# Mutating an antibody Fv against a Pcc1-like subunit

The binder covered an exposed β-strand edge, an adjoining helix face and a small basic patch on the Pcc1-like subunit of the *Methanocaldococcus* KEOPS complex. All structures were modeled, and the effects on binding are estimates that no experiment has tested.

Target sequence: MNSFNLVITFNSEEEAEVIYNAIYLEHIDSQIRSRAKMEREGKRIKIYVESEDLSILKASIYSYLRWISVSQNVFNLIKGR

Starting Fv: VH: QVQLVQSGAEVKKPGSSVKVSCKASGGTDIIFSISWVRQAPGQGLEWMGWIIDVMGKTNYAQKFQGRVIITADESSNTAYMELNSLKSEDTAVYYCAKWDGDDNTVSIPDLLSIFQIWGQGTMVTVSS VL: DIVLTQTPLSLPVSLGDQASISCRSSQSLLDDDGEEYLHWYLQKPGQSPKLLIYKVSNRASGVPDRFSGSGSGTDFTLKISRVEAEDLGVYFCSQGSSSQTITFGAGTKLELK

Predicted structure:
């Protein structure tokens, strides 16, 4: 069993909450291929992923990072930069 | 343990550009991220920028904004730093550096700020 | 940018002395998670920098316990309890806490009297 913990700290609680909500459905859908837990605490999002296959683990982590990156771009655009 | 191996020394004329490579080997990175730091002869350390490849994010020190381009090729575990419009004051040793972290945990603030593993350095000399 | 001011810039010592190097930041480095991203490096002549201490007080792997870091907010200290010949070189502090930009102090040269 392989596992990985990802911790991301945002500039504000507002940003963290918006990003968490924005990626929540993608998180739920991802449970089909790998086990993951995602939680928000203040300005932080913590993601735990486990898989028997390292390639699947890496792909899952990359998906979270890409979803977060896209959501941050939208957040920044809405806030007027 | 991860090792960072950089491309060889370069001699350049003012006004030209240089592109230094940094290849990571010997470890398993879930997230590929590299910082670039330079040191002019007899001087201190000067951060130039970082890249987090998977997030499509770069950040550059204000001094280099517009002249530096940092890129990565995850398939080869290689990062590149290109510095344009070279001047004599760009003569320096250029280092790449990274955080190798815990085996199964990444904190993005740690990833971006802790330079645990350093390349051997690439001397770039800019002379007329 | 956050400015890091190191003192002294040169620190002459005898082997066996205790040494103390200060790093002061232009603003507090404490973030919301209680972490301070203040790090210490040693650069020996002709070598790449080497991480000694990360996040104020954590020794990097392989770093002897005669090295210790302390401080908070704006004032940080690196101490060497008994200086050995291998400890000579230039010490740098760095920070990355507040804007995802990285800055270094100017360095402190630890050298024999």
């Amino acid at each position: 069993m392989n596992s990985f913990n990802l911790v991301i700290t945002f500039n504000s609680e507002e940003e963290a909450e918006v990003i968490y909500n924005a990626i929540y459905l993608e998180h739920i859908d991802s449970q089909i291929r790998s086990r993951a837990k995602m939680e928000r605490e203040g300005k932080r999002i913590k993601i735990y992923v486990e898989s028997e296959d390292l390639s699947i683990l890496k792909a899952s982590i990359y998906s979270y990072l890409r979803w977060i990156s896209v959501s941050q771009n939208v957040f920044n655009l809405i806030k007027g930069r | 343990q991860v090792q960072l191996v950089q491309s060889g020394a370069e001699v350049k004329k003012p006004g030209s550009s240089v592109k230094v490579s940094c290849k990571a080997s010997g470890g398993t990175d879930i997230i590929f991220s590299i910082s670039w730091v330079r040191q002019a002869p007899g001087q201190g350390l000067e951060w130039m920028g970082w890249i987090i490849d998977v997030m499509g994010k770069t950040n550059y020190a204000q001094k280099f904004q517009g002249r530096v381009i940092i890129t990565a090729d995850e398939s080869s575990n290689t990062a590149y730093m290109e510095l344009n419009s070279l001047k004599s004051e760009d003569t320096a040793v250029y280092y790449c550096a990274k955080w190798d972290g815990d085996d199964n945990t990444v904190s993005i603030p740690d990833l971006l700020s802790i330079f645990q593993i350093w390349g051997q350095g690439t001397m770039v000399t800019v002379s007329s | 940018d956050i400015v890091l001011t190191q003192t002294p810039l040169s620190l002459p010592v005898s082997l066996g002395d205790q040494a103390s190097i200060s790093c002061r930041s232009s603003q507090s480095l404490l973030d919301d998670d209680g972490e301070e991203y203040l790090h210490w490096y040693l650069q020996k002549p002709g070598q790449s920098p080497k991480l000694l201490i990360y996040k104020v007080s954590n020794r990097a792997s392989g770093v002897p316990d005669r090295f210790s870091g302390s401080g908070s907010g704006t004032d940080f200290t690196l101490k060497i309890s008994r200086v050995e010949a291998e400890d000579l070189g230039v010490y740098f502090c760095s920070q990355g806490s507040s804007s995802q930009t990285i800055t270094f102090g100017a360095g402190t040269k630890l050298e024999l009297k």

Numbering runs sequentially along each chain, rather than by an antibody convention. In the starting model, heavy N104, V106 and I108 of CDR-H3 paired backbone to backbone with the target strand at N5 and V7. Heavy I30 and I31 of CDR-H1, V54 and M55 of CDR-H2, and framework E74 lined the target helix from K58 to S69. Light D32 and D33 of CDR-L1 met target K43 and R44.

1. Heavy V to M at position 54, N to F at 104 and T to I at 105 underperformed the starting design in silico. Heavy V54 had rested against target Y62, L65 and R66, while N104 and T105 had engaged target N5. The variant could not be placed reliably, so the effect of each larger side chain remained unknown.

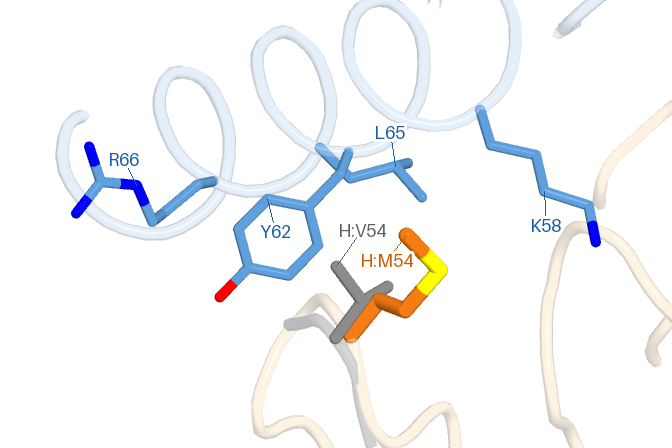
Heavy V to M at position 54 near target K58, Y62, L65 and R66, with the old side chain gray, the new one orange and target residues blue. Dashes in these pictures mark polar contacts in a single prediction; the text counts only contacts that most of the models share.

2. Heavy M to E at position 55 and V to Y at 106 were strongly disfavored by the calculation. Heavy M55 had covered target L65 and S69, and V106 had fitted against target F4 and L6. No dependable binding arrangement emerged, but a charge beside leucine or a bulky ring within the strand pairing could have been costly.

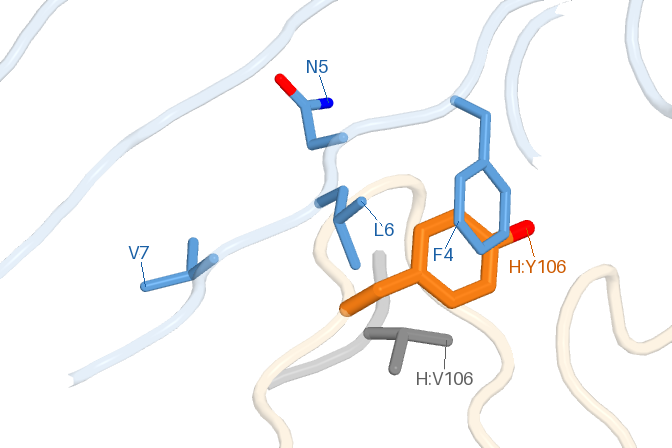
Heavy V to Y at position 106, overlaid on the earlier pose, with target F4, N5, L6 and V7.

3. Heavy M to F at position 55 and K to L at 57 were expected to hurt considerably. Heavy K57 had only grazed target S69 and Q72. The variant's placement was uncertain, though a rigid ring may have followed the helix less well than flexible methionine.

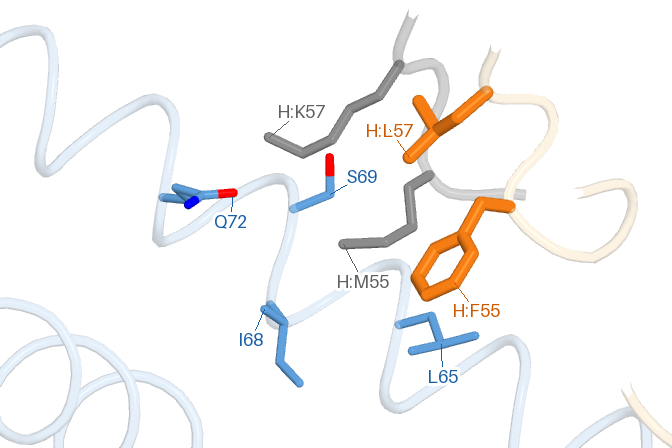
Heavy M to F at position 55 and K to L at 57, with target L65, I68, S69 and Q72.

4. Heavy T to S at position 105, S to E at 107 and P to R at 109 outperformed the starting design by a wide margin in silico. Heavy S105 hydrogen-bonded to the backbone of target N5, where threonine had simply leaned on that residue. Heavy E107 lay across target V7 and hydrogen-bonded to T9, whereas serine had scarcely reached V7. Heavy R109, like the proline, only brushed T9. Better side-chain contact along the strand plausibly contributed, although no mutation was tested alone. All three were carried forward as the running best.

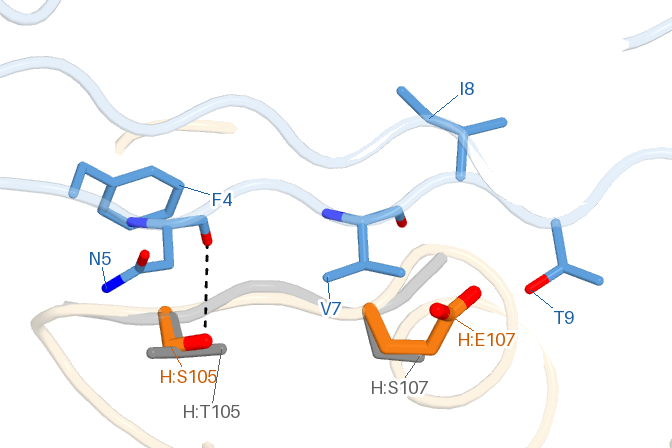
Heavy S to E at position 107 and T to S at 105, with target F4, N5, V7, I8 and T9.

5. Heavy K to H at position 57 and light D to N at 33 fell far short of the running best in silico. Heavy H57 added a hydrogen bond to target S69, but heavy M55 lost its backbone bond to that residue. Neutral light N33 still touched target R44 but could not keep aspartate's salt bridge. The losses apparently outweighed the gain.

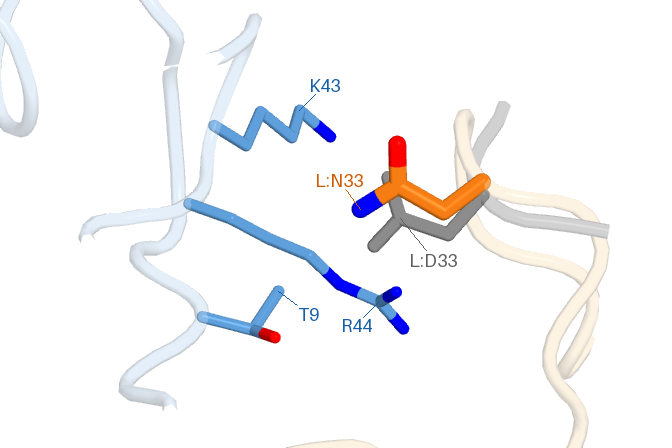
Light D to N at position 33, with target T9, K43 and R44.

6. The calculation heavily disfavored heavy M to Y at position 55 with E to Q at 107. Heavy Q107 preserved the contacts with target V7 and T9. Heavy Y55 added contact with target R66 but lost the backbone hydrogen bond to S69. This pointed toward position 55, although removing the charge at 107 may also have mattered.

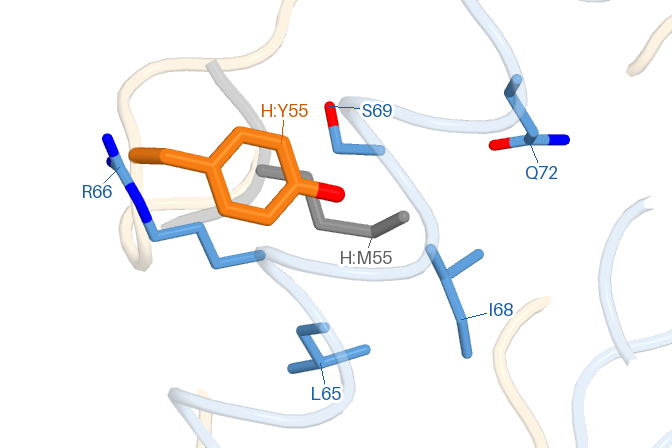
Heavy M to Y at position 55, with target L65, R66, I68, S69 and Q72.

7. Heavy I to L at position 30, heavy F to G at 32 and light D to A at 33 were expected to hurt. Heavy L30 touched target K58 in place of I61, and light A33 gave up the salt bridge to target R44. Heavy position 32 had no lasting target contact, but glycine may have loosened the loop, since heavy V54 also drew away from target L65 and R66.

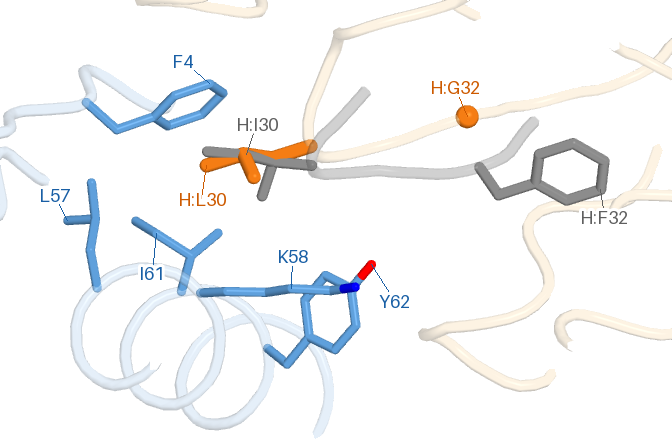
Heavy I to L at position 30 and F to G at 32, with target F4, L57, K58, I61 and Y62.

8. Heavy I to R at position 31, F to E at 32 and R to Q at 109 underperformed badly in silico. Of the original residues, only heavy I31 had made firm contact, against target L65. The new complex was too uncertain to interpret, though charges probably suited this hydrophobic stretch poorly.

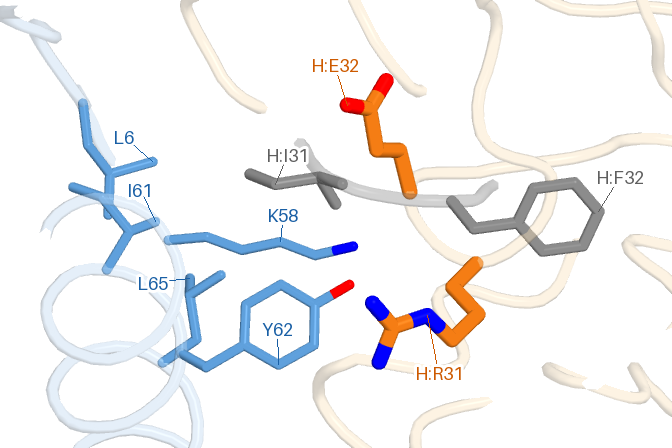
Heavy I to R at position 31 and F to E at 32, overlaid on the earlier pose, with target L6, K58, I61, Y62 and L65.

9. Heavy D to A at position 103 and S to A at 105 performed about as well as the running best in silico. Heavy position 103 stayed at the fringe of target F4, and A105 replaced serine's hydrogen bond with simple contact against target N5. That bond therefore seemed dispensable. The mutations were not kept.

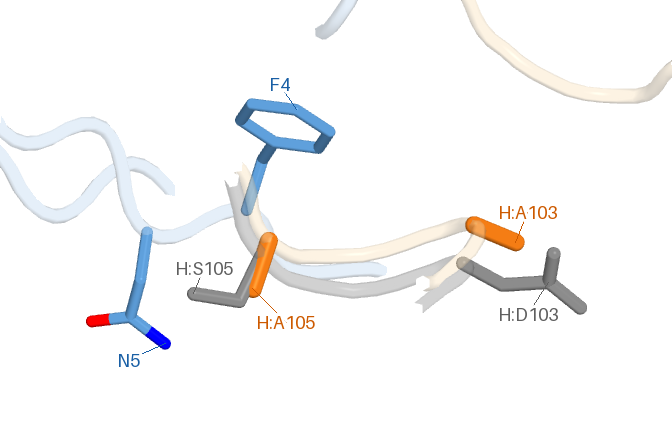
Heavy S to A at position 105 and D to A at 103, with target F4 and N5.

10. Heavy V to I at position 54, M to S at 55 and N to H at 104 were sharply disfavored by the calculation. Heavy H104 kept the backbone pairing with target N5. However, heavy I54 lost target L65 and R66, the short S55 lost target S69, and heavy E74 lost its hydrogen bond to target Y62. Poorer coverage of the helix was the likely cause.

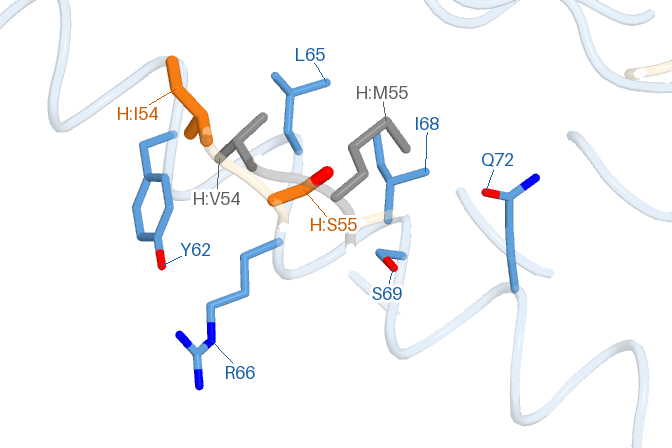
Heavy M to S at position 55 and V to I at 54, with target Y62, L65, R66, I68, S69 and Q72.

11. Heavy F to L at position 115 and light G to Y at 96 were expected to help. Neither CDR3 position touched the target consistently, before or after. Elsewhere, light D31 gained a salt bridge to target R44, and heavy R109 gained a hydrogen bond to target T9, despite nearing the like charge of R44. Repacking within the Fv may have repositioned the loops. Both mutations joined the running best.

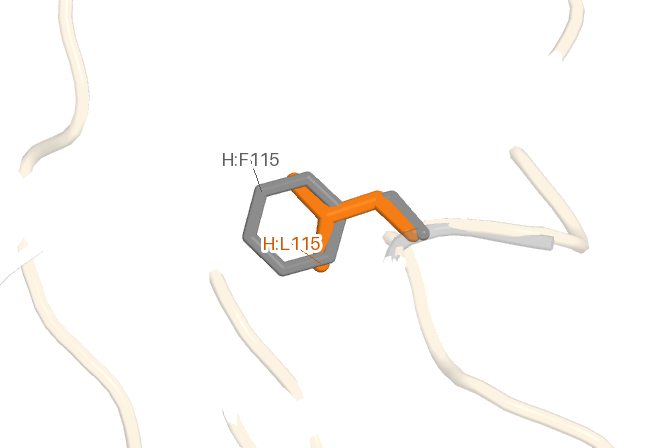
Heavy F to L at position 115, with no target residue close enough to be drawn.

12. Heavy I to L at position 30 and V to F at 106 greatly underperformed the running best in silico. Heavy L30 traded side-chain packing with target I61 and Y62 for K58. Heavy F106 kept valine's contacts, yet light D31 and D32 lost their salt bridges to target R44, suggesting that the Fv had shifted.

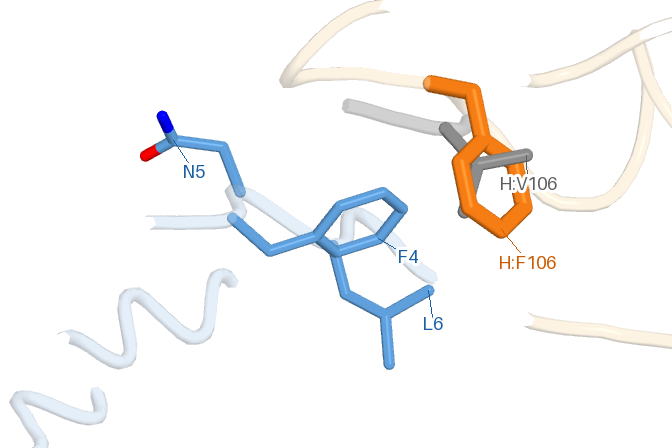
Heavy V to F at position 106, with target F4, N5 and L6.

13. The calculation disfavored heavy K to I at position 57, S to T at 105 and R to N at 109. Heavy T105 still touched target N5, and N109 bonded to the backbone of target T9 while removing the like-charge pairing with R44. Heavy I57, however, exchanged lysine's hydrogen bond to target Q72 for contact with L65. It may have displaced heavy M55, which lost both L65 and its bond to S69.

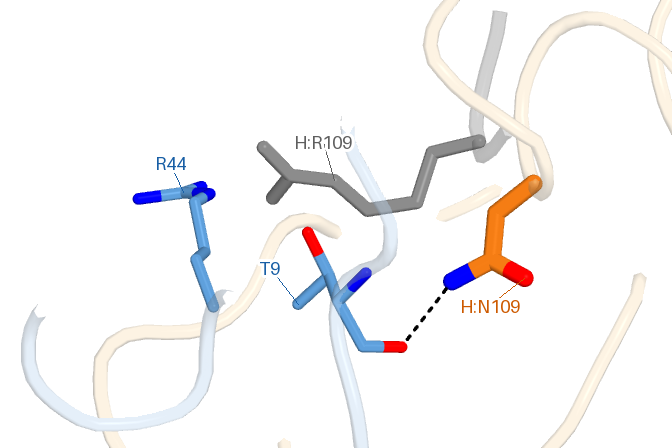
Heavy R to N at position 109, with target T9 and R44.

14. Heavy I to L at position 30, heavy S to D at 105 and light D to H at 33 were expected to hurt. Heavy L30 again moved from target I61 toward K58, and heavy D105 hardly reached target N5. Light H33 bonded to the backbone of target K43, which apparently did not compensate for losses that included its salt bridge to R44.

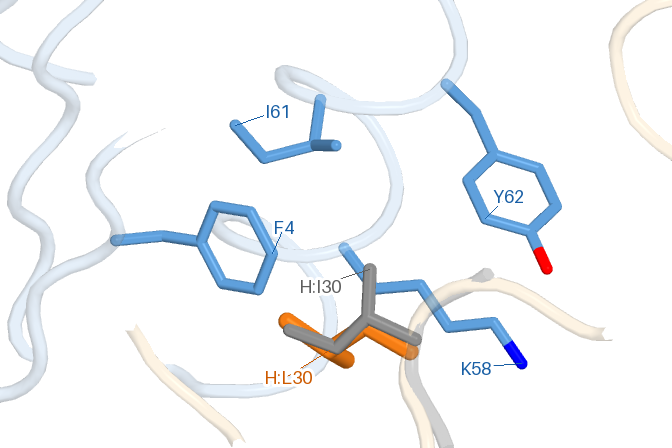
Heavy I to L at position 30, with target F4, K58, I61 and Y62.

15. Heavy I to A at position 30 and light D to N at 33 underperformed severely in silico. Heavy A30 kept its backbone bond to target Y62 but seemed too short to pack against I61 or Y62. Salt bridges disappeared between light position 33 and target R44, and between heavy E74 and target K58.

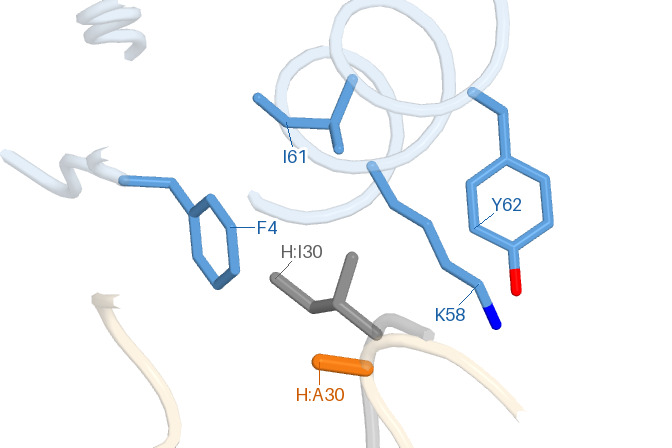
Heavy I to A at position 30, with target F4, K58, I61 and Y62.

16. Heavy D to N at position 29, I to M at 31 and I to P at 108 were expected to hurt greatly. Heavy D29 had made no stable contact, I31 had touched target L65, and I108 had lain against target L6 and I8 while pairing with V7. No trustworthy pose was found, but proline lacks an amide hydrogen and may have broken the strand pairing.

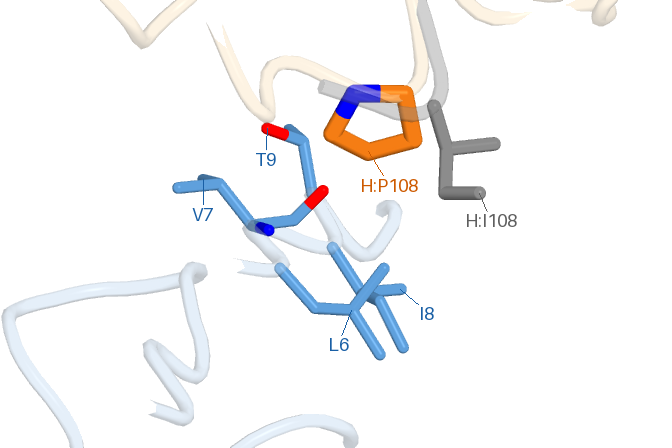
Heavy I to P at position 108, overlaid on the earlier pose, with target L6, V7, I8 and T9.

The best design overall came from trial 11, combining heavy S105, E107, R109 and L115 with light Y96. It far outperformed the start in silico, although its predicted interface was only moderately certain.

Final Fv: VH: QVQLVQSGAEVKKPGSSVKVSCKASGGTDIIFSISWVRQAPGQGLEWMGWIIDVMGKTNYAQKFQGRVIITADESSNTAYMELNSLKSEDTAVYYCAKWDGDDNSVEIRDLLSILQIWGQGTMVTVSS VL: DIVLTQTPLSLPVSLGDQASISCRSSQSLLDDDGEEYLHWYLQKPGQSPKLLIYKVSNRASGVPDRFSGSGSGTDFTLKISRVEAEDLGVYFCSQYSSSQTITFGAGTKLELK

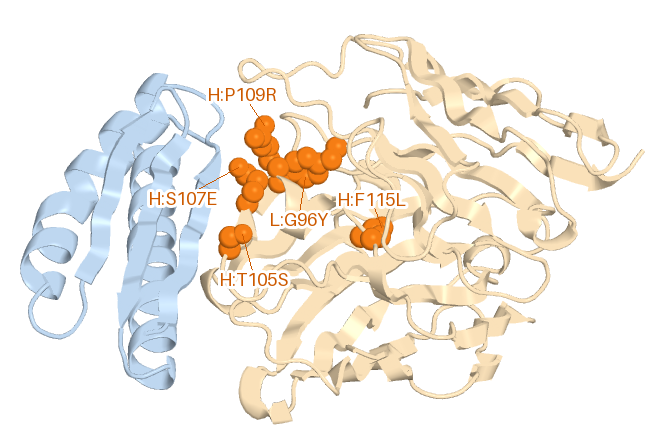
The final complex, with the target pale blue, the binder pale orange and side chains that differ from the start shown as orange spheres.

Because mutations came in groups, the preferences at individual positions remain inferences. Along the target strand, the predictions favored uninterrupted backbone pairing with N5 and V7, with branched aliphatic heavy V106 and I108 covering target F4, L6 and I8. Long polar side chains at heavy 107 and 109 suited target V7 and T9, while heavy 105 accepted serine or alanine.

On the target helix, they favored heavy I30, I31, V54 and M55 against the nonpolar surface of I61, Y62 and L65, flanked by heavy E74 at target K58 and heavy K57 at target Q72. At target K43 and R44, they favored aspartates at light 31 to 33. Residues supporting the CDR3 loops also appeared to matter without touching the target.

The predictions argued against aromatic rings at heavy 55 or 106, charges at heavy 31 or 55, proline at heavy 108, leucine or alanine at heavy 30, and loss of the negative charge at light 33.